Side-chain substitutions in a minibinder directed at a Chloroflexota oxidoreductase

A helical leucine, set in a hydrophobic strip bordered by arginines and lysines, marked the centre of the site examined here. It belonged to an SDR family NAD(P)-dependent oxidoreductase from Chloroflexota, which served as the target for a 91-residue minibinder. Binding was never measured, and every structure and outcome described here was computed.

The target sequence was: MDTILITGATDGLGLALARHYLPTAERLILVGRRAFRDVPLTGFDPNAYCRVDLAHANGAEVIDNWLEARNIRHLDLLIHNAGTGYYGAIDRQPWTDIEQLVAVNVWAPIALTRQLLPCLHKRQGKVVFISSVAAMLPTPHYAVYGATKAALDGFARSLRVEMKGAIDVQIIHPGAARTGMHAKSGISREVMDWERFPPAEIVAQKIAKAITTKKPSVTIGVGNSLLGFAGLYLSRVIDRVMQRRQR

The starting binder sequence was: MRYNLRFESEEDFRAFLRDARRNPTEENFEALLDILEDVLVDDDPPFDFDPDSDSDDPEYREALRLLLFALRVAEFILDALERRRRRRRRR

Here is the predicted structure of the unmutated complex.
């Protein structure tokens, strides 16, 4: 009997998560910036789609008003999956792209969590932050992206302690997933062979399994879990490995 | 040179790590870095491992401890190579 809201639900990992919950959620609310007719949401209810650009400062208010207008006053599960990326050297990344990256990846999930806290409290609900191994893995050309995911980790950890179990707060660190995003970014296959990445549907299944647990933080994959332990120490070896990849 | 080492068991990998620690050569260091790259970037340990296991499984915890040991061996070798290079410079 779950009322579920997913941000960034219109392609990639978010769409895979939406498809996973569609047959079982009592109410599945999808958030995306594009018009419903322009997204691959075949089989989804158009009236359950909230169109909003999360780069815009009032996005959280728009979502809250959308819910109020439909008498939706509780959430069992809130999944913060919306995010954008940028691949490139820091001195080549335009300032406007940096601002948008921070707005979508950091500001929006903070503002939305804050805005919807009463809805989550009513059901002792769960908020899930889809982070990334990039928060922990020093990946060249993803410096701002990695920083935004590390910021999200910090927010979620502090919020979890503040809530004292009144709301379940979970961080999930997936590795890379095979989507269209890498090809759109202009990354050559010689730099990153994204066809070796697991399909988004498989990653979404593992995320959905993690969401059923009470674990406060879940990393998808044993190799990716090594980063969590190594991230407590500055490691010259990890830096050396990552530098070798970019040569 | 890229090393594509795979091991039939965790014990075989542990034996490789013990040998690399005893023999801290450039060759062993580069081989271990190739292994660690596969682990850190591709989530691909150099031995058979159930990718559906999680931290509640003893096999997961054992694999993670072994991978942590691999990282520490790599750091040990790096330190040894740097000490050797410093001694050569003083001559």
């Amino acid at each position: 009997m779950d009322t579920i809201l997913i941000t960034g639900a219109t392609d990639g990992l978010g769409l895979a998560l939406a498809r996973h919950y569609l047959p079982t959620a009592e109410r599945l609310i999808l958030v995306g910036r594009r018009a419903f007719r322009d997204v691959p949401l075949t089989g989804f209810d158009p009236n359950a789609y909230c169109r909003v650009d999360l780069a815009h400062a009032n996005g959280a208010e728009v979502i809250d008003n959308w819910l109020e207008a439909r008498n939706i006053r509780h959430l069992d599960l809130l999944i913060h999956n919306a995010g954008t990326g940028y691949y490139g050297a820091i001195d080549r990344q335009p300032w406007t792209d940096i601002e948008q990256l921070v707005a979508v990846n950091v500001w929006a999930p903070i503002a939305l969590t804050r805005q919807l806290l009463p809805c989550l409290h009513k059901r002792q609900g769960k908020v899930v932050f889809i982070s990334s191994v990039a928060a922990m893995l020093p990946t060249p050309h993803y410096a701002v992206y990695g920083a935004t995911k590390a910021a999200l980790d910090g927010f979620a950890r502090s919020l979890r302690v503040e809530m004292k179990g009144a709301i379940d707060v979970q961080i999930i660190h997936p590795g890379a997933a095979r989507t269209g995003m890498h090809a759109k970014s202009g990354i050559s296959r010689e730099v990153m062979d994204w066809e070796r990445f697991p399909p988004a549907e498989i990653v979404a299944q593992k995320i959905a399994k993690a969401i059923t647990t009470k674990k406060p933080s879940v990393t998808i994959g044993v190799g990716n879990s090594l980063l969590g332990f190594a991230g407590l120490y500055l490691s010259r070896v990890i830096d050396r490995v990552m530098q070798r990849r970019q040569r | 040179m890229r090393y594509n080492l795979r091991f039939e068991s965790e014990e075989d990998f542990r034996a490789f790590l013990r040998d690399a620690r005893r023999n801290p050569t450039e060759e062993n260091f580069e081989a271990l870095l190739d292994i660690l790259e596969d682990v850190l970037v591709d989530d691909d340990p150099p031995f058979d491992f159930d990718p559906d296991s999680d931290s509640d499984d003893p096999e997961y915890r054992e694999a993670l401890r072994l991978l942590l040991f691999a990282l520490r061996v790599a750091e040990f070798i790096l330190d040894a190579l740097e000490r050797r290079r410093r001694r050569r410079r003083r001559r």

In the starting model, that leucine, target Leu226, met binder Leu40 from helix 2 and Leu64, Leu67 and Leu68 from helix 3. Acidic binder residues formed salt bridges with target Arg196, Lys215, Arg236, Arg244 and Arg245. A script chose the substitutions, all in the binder, and each variant was built on and compared with the best design so far, termed the baseline.

Asp54→Trp, in the loop before helix 3, underperformed in silico and was not kept. The aspartate had only grazed target Lys209, and the tryptophan found no stable partner. Even a loosely placed negative charge may have suited this lysine-bearing edge better than a large neutral ring.

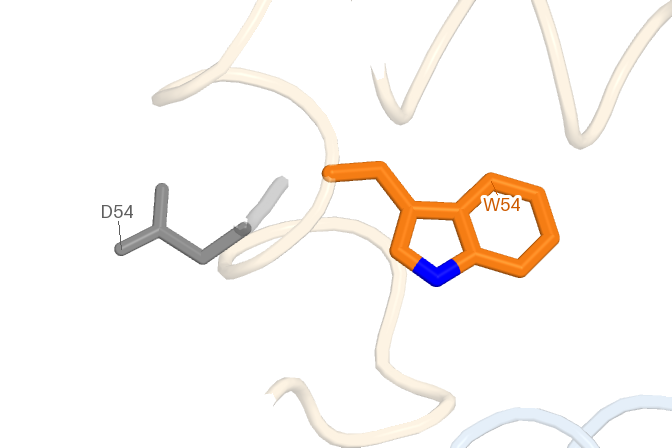
Asp54→Trp is shown with the old binder laid onto the new pose, the old side chain gray and the new one orange; target residues, blue in close-ups, are too distant to appear. Each close-up shows one of several predicted models, with close polar atoms joined by dashes; the discussion ignores those that don't recur across predictions.

The predicted effect of Leu36→Trp, in helix 2, was negative, and the baseline stood. The leucine had made slight contact with target Val237 and Val241, whereas the variant could not be placed reliably on the target. The indole ring may have been too bulky for the position, although no dependable structure was available to confirm this.

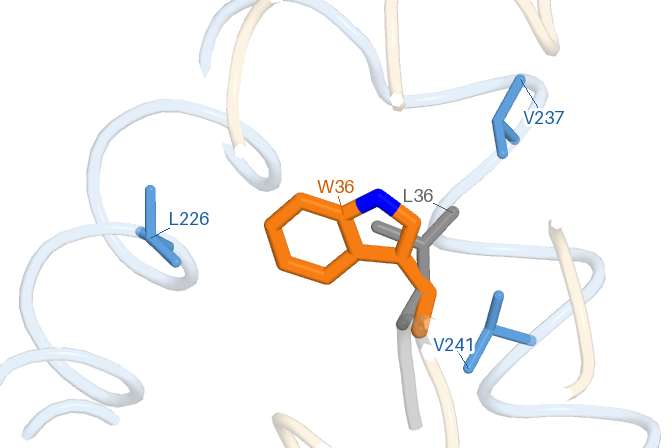
Leu36→Trp is shown beside target Leu226, Val237 and Val241.

With Leu40→Ala, one turn further along helix 2, the binder was predicted to bind more weakly. The leucine had rested against target Leu226 and Leu227, and without it the binding mode became uncertain. A lone methyl group probably could not reach into this hydrophobic patch, leaving it uncovered. The leucine was retained.

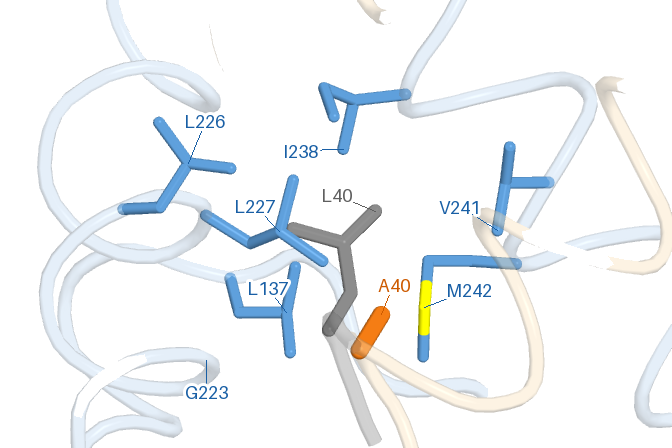
Leu40→Ala is shown among target residues including Leu226, Leu227, Ile238 and Val241.

Ile77→Leu, in helix 3, outperformed the starting design in silico and became the baseline. Neither side chain touched the target consistently, so the contacts did not explain the gain. Leucine is generally more at home in a helix than the β-branched isoleucine, and it may have steadied the binder's own fold.

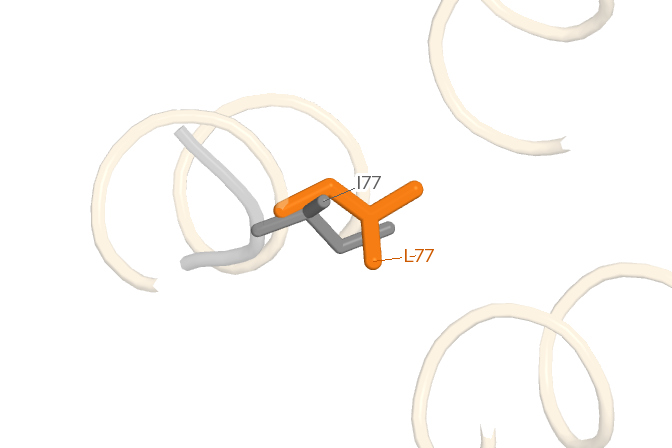
Ile77→Leu is shown with no target residue near enough to be drawn.

Val39→Ile + Asp56→Ala left the prediction essentially unchanged and was not carried forward. Position 39, in helix 2, lost its contact with target Gly223, and position 56, in the loop, lost its salt bridge to target Lys215. The binder also shifted, bringing its Leu36 against target Val241 and moving its Glu37 from target Val241 and Arg245 to Arg244. The new contacts may have offset the losses.

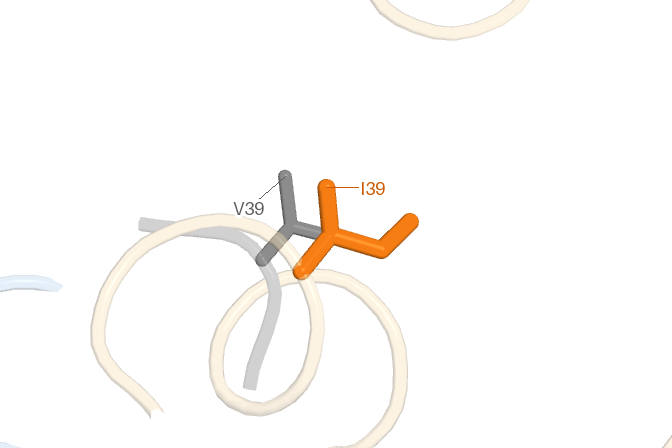
Val39→Ile is shown with the old binder laid onto the new pose and no target residue within drawing range.

Glu75→Gln + Glu82→Phe, both in helix 3, had a strongly negative predicted effect and was discarded. In the baseline, Glu75 lay against target Val237 and Glu82 paired with target Arg236; the variant yielded no trustworthy complex. Removing two negative charges from a helix facing an arginine-rich surface was a plausible cause, but the two substitutions could not be judged separately.

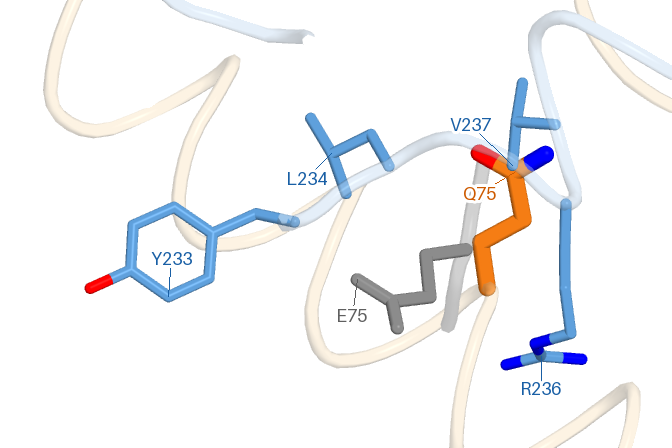
Glu75→Gln, laid onto the earlier design's pose, is shown with target Tyr233, Leu234, Arg236 and Val237.

With Leu67→Phe, in helix 3, the modelled interface deteriorated, and the leucine stayed. The ring touched the same target residues as before, Val222 and Leu226. Elsewhere, salt bridges formed to target Arg244 and Arg245 and binder Asp52 met target Lys206, but the binder loop lost a backbone hydrogen bond from Pro51 to Lys206 and a salt bridge from Asp54 to target Lys209. The extra bulk may have disturbed the loop while reaching no new partner itself.

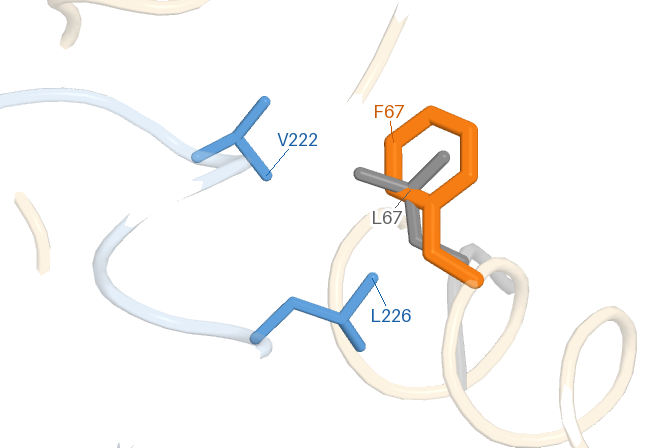
Leu67→Phe is shown against target Val222 and Leu226.

The variant Asp34→Glu + Leu40→Met, altered in helix 2, was predicted to bind more tightly and became the baseline. Glu34 kept the salt bridge to target Arg244 and also lay along that side chain. Met40 still met target Leu226 and Leu227 but now reached Ile238 and Val241 as well. Binder Phe29 and Leu33 settled against target Arg240, while binder Val41 and Asp43 gave up some contacts. Together with the alanine result, this suggested that position 40 suited a long, flexible hydrophobic side chain, although the methionine was never tested alone.

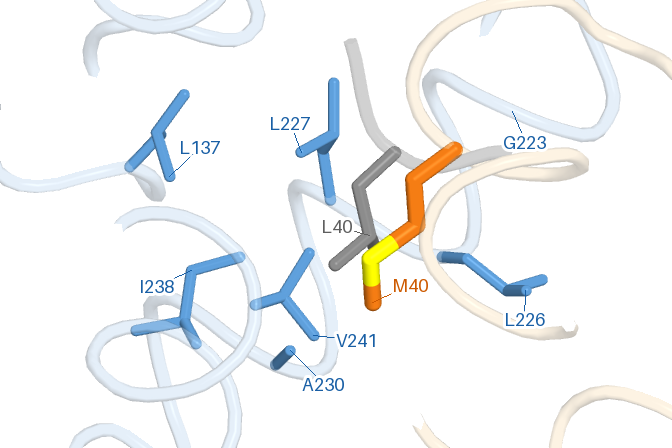
Leu40→Met is shown among target residues including Leu226, Leu227, Ile238 and Val241.

Leu78→Trp, in helix 3, underperformed by a wide margin in silico and was dropped. The leucine had leaned on target Arg236, and the tryptophan touched both Arg236 and Arg240. However, binder Phe29 lost its contact with Arg240 and binder Glu82 its salt bridge to Arg236. The large ring appeared to gain its extra contact by displacing the partners these arginines already had.

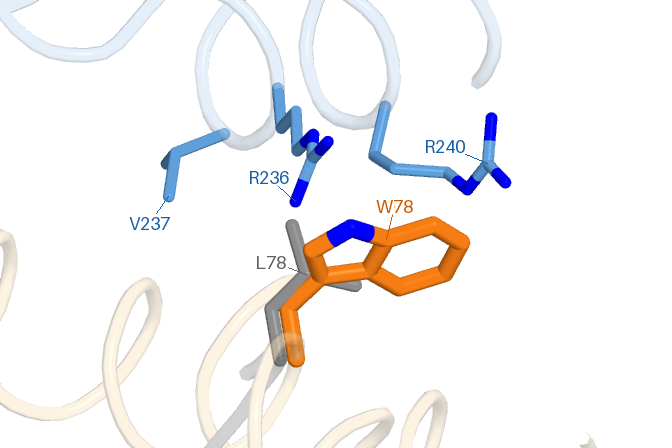
Leu78→Trp is shown with target Arg236, Val237 and Arg240.

For Ala74→Ser + Arg85→Lys, also in helix 3, the predicted effect was strongly negative, and neither was kept. Serine remained against target Val237, while the lysine no longer made the arginine's close approach to the like-charged target Arg240. Contacts appeared at target Lys215 and Gly221, but binder Phe29 parted from Arg240 and binder Glu34 lost its salt bridge to target Arg244. Pressing a polar hydroxyl against a valine may have been costly, though a contribution from position 85 could not be excluded.

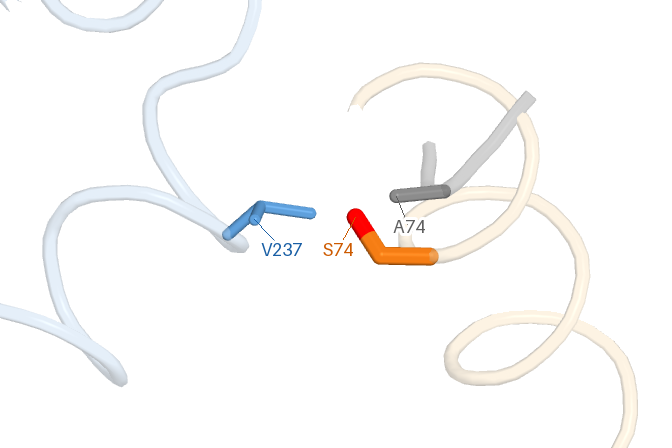
Ala74→Ser is shown next to target Val237.

Asp79→Tyr, in helix 3, was about neutral in silico, so the baseline remained. The aspartate's salt bridge to target Arg236 disappeared, the tyrosine made no lasting contact, and binder Leu68 gained one with target Leu226. This salt bridge seemed dispensable, perhaps because binder Glu82 engaged the same arginine.

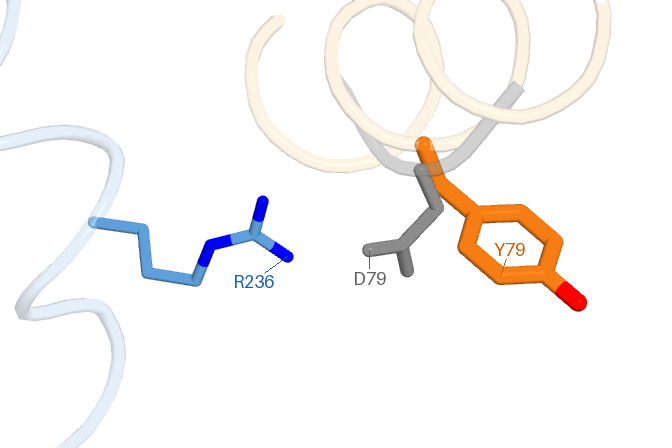
Asp79→Tyr is shown near target Arg236.

With Leu68→Tyr, in helix 3, the modelled interface improved, and the variant became the baseline. Where the leucine had been touching only target Phe229, the tyrosine spanned Ser225, Leu226 and Phe229. Binder Pro51 also came against target Val222, although binder Tyr60 lost a hydrogen bond to that residue's backbone. Because this substitution was made alone, the gain could be assigned to it, and it probably reflected a flat ring covering more of the hydrophobic strip.

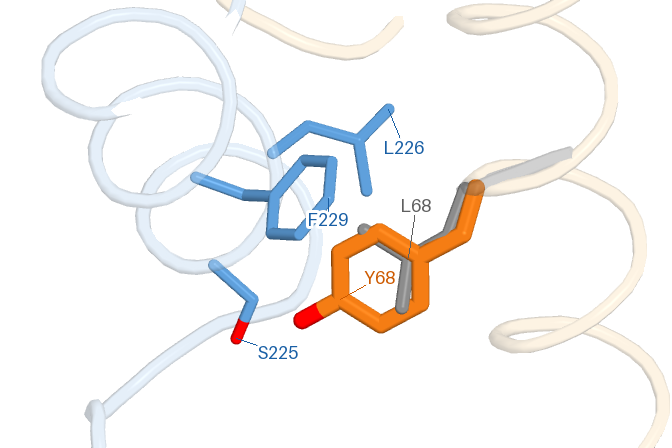
Leu68→Tyr is shown with target Ser225, Leu226 and Phe229.

Val41→Phe + Leu64→Met + Arg72→Phe had a positive predicted effect, and all three passed into the baseline. In helix 2, Phe41 kept the valine's contact with target Arg245 and added Leu227 and Met242. In helix 3, Met64 sat against target Val222, which the leucine had only brushed, and Phe72 reached target Phe229 and Leu234, whereas the arginine had lacked a steady partner. Broader nonpolar coverage presumably outweighed the loss of a salt bridge between binder Asp42 and target Arg245, but no single substitution could be credited.

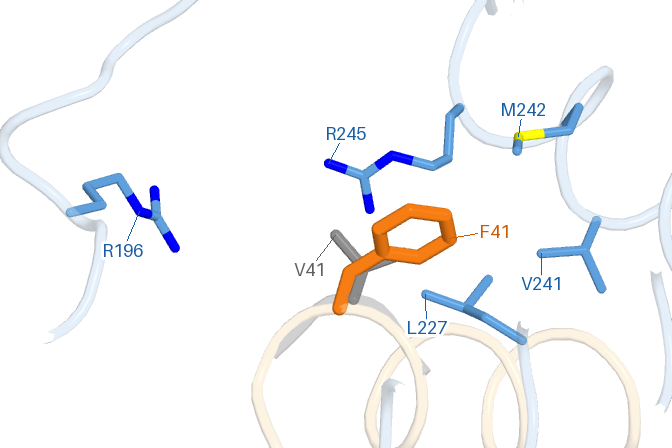
Val41→Phe is shown with target Arg196, Leu227, Val241, Met242 and Arg245.

The variant Tyr60→Phe + Phe72→Tyr + Asp79→Lys, altered in helix 3, was predicted to bind more weakly and was set aside. Both rings kept their target partners, Val222 for position 60 and Phe229 and Leu234 for position 72. Lys79 lay against target Arg236, replacing a salt bridge with a pairing of like charges, and binder Glu30 and Leu33 lost hold of target Arg240. Since an uncharged tyrosine had been tolerated at position 79, repulsion was a likelier cause than the missing bridge, although the hydroxyl changes on the rings may also have mattered.

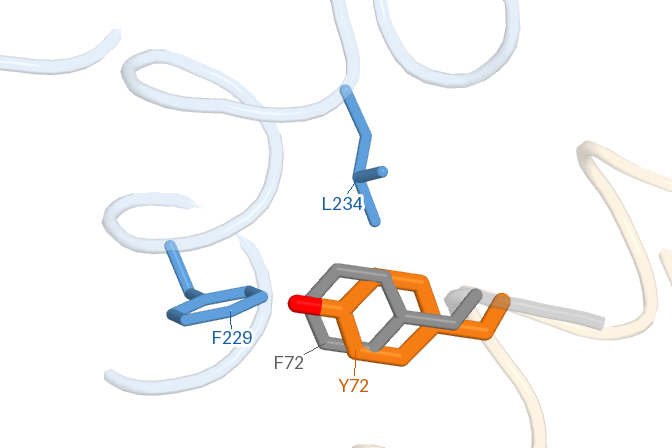
Phe72→Tyr is shown beside target Phe229 and Leu234.

Phe29→Glu + Leu33→Tyr + Tyr68→Trp underperformed severely in silico and was not adopted. In helix 2, Phe29 had rested on target Arg240 and Leu33 on Arg240 and Arg244, while Tyr68 in helix 3 had covered target Leu226 and Phe229. No reliable arrangement was obtained for the variant. Making one packing residue charged and enlarging two others may have spoiled the fit of both helices, but the individual effects were unresolved.

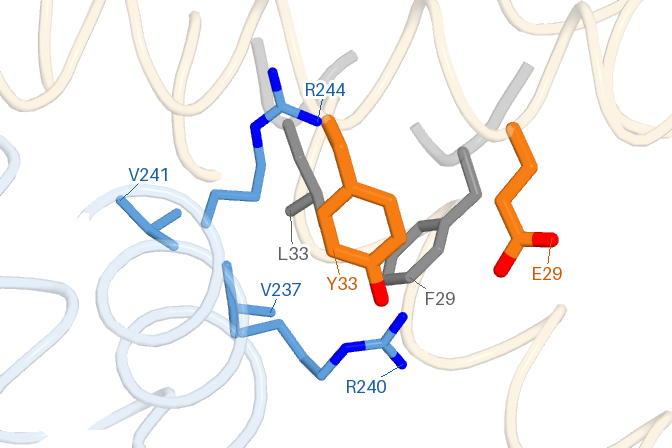
Leu33→Tyr + Phe29→Glu, laid onto the earlier design's pose, is shown with target Val237, Arg240, Val241 and Arg244.

The predicted effect of Leu36→Pro, in helix 2, was strongly negative, and the baseline was unchanged. The leucine had only skimmed target Val237, yet the variant had no dependable position on the target. Proline cannot donate a backbone hydrogen bond and probably distorted the helix. As tryptophan had also been unfavorable here, the leucine seemed to matter more for the binder's shape than for direct contact.

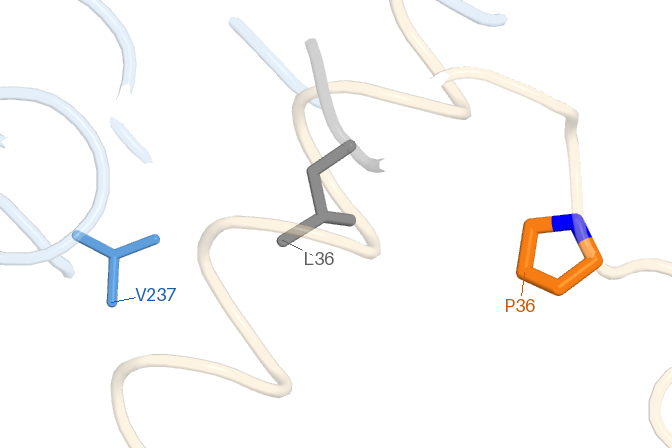
Leu36→Pro, laid onto the earlier design's pose, is shown near target Val237.

The best design overall carried Asp34→Glu + Leu40→Met + Val41→Phe + Leu64→Met + Leu68→Tyr + Arg72→Phe + Ile77→Leu. It far outperformed the starting binder in silico, and its interface was modelled with confidence.

Its sequence was: MRYNLRFESEEDFRAFLRDARRNPTEENFEALLEILEDVMFDDDPPFDFDPDSDSDDPEYREAMRLLYFALFVAEFLLDALERRRRRRRRR

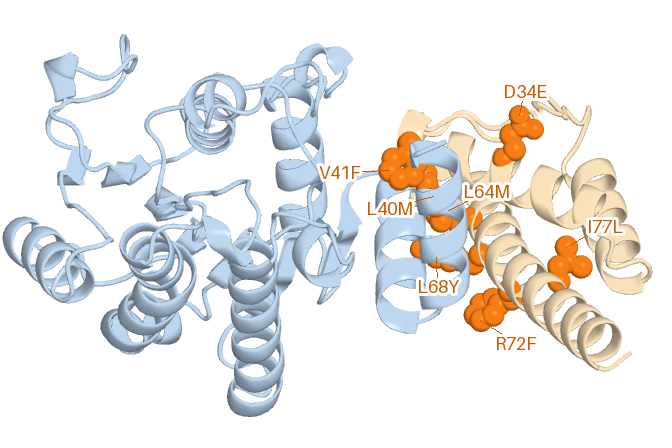
The whole final complex is shown with the target pale blue, the binder pale orange and the side chains that differ from the start as orange spheres.

Taken together, the predictions favored a binder that covered the target's hydrophobic strip, from Val222 to Met242, with long or aromatic side chains. The clearest case was tyrosine at binder position 68, over target Leu226 and Phe229. Methionine at binder positions 40 and 64 and phenylalanine at 41 and 72 were also favored, though only in combinations. Around this core, the preferred design presented acidic residues to the target's basic rim, with binder Glu30, Glu37 and Glu82 facing arginines and the loop aspartates facing lysines, while binder Phe29 and Leu33 lay along target Arg240.

The predictions did not favor bulk everywhere. Leucine was preferred to the aromatic residues tried at binder positions 36, 67 and 78, and to isoleucine at 77. They also argued against shortening position 40 or placing proline at position 36 and, less certainly, against a polar residue at 74, a positive charge at 79 or the joint removal of the glutamates at 75 and 82.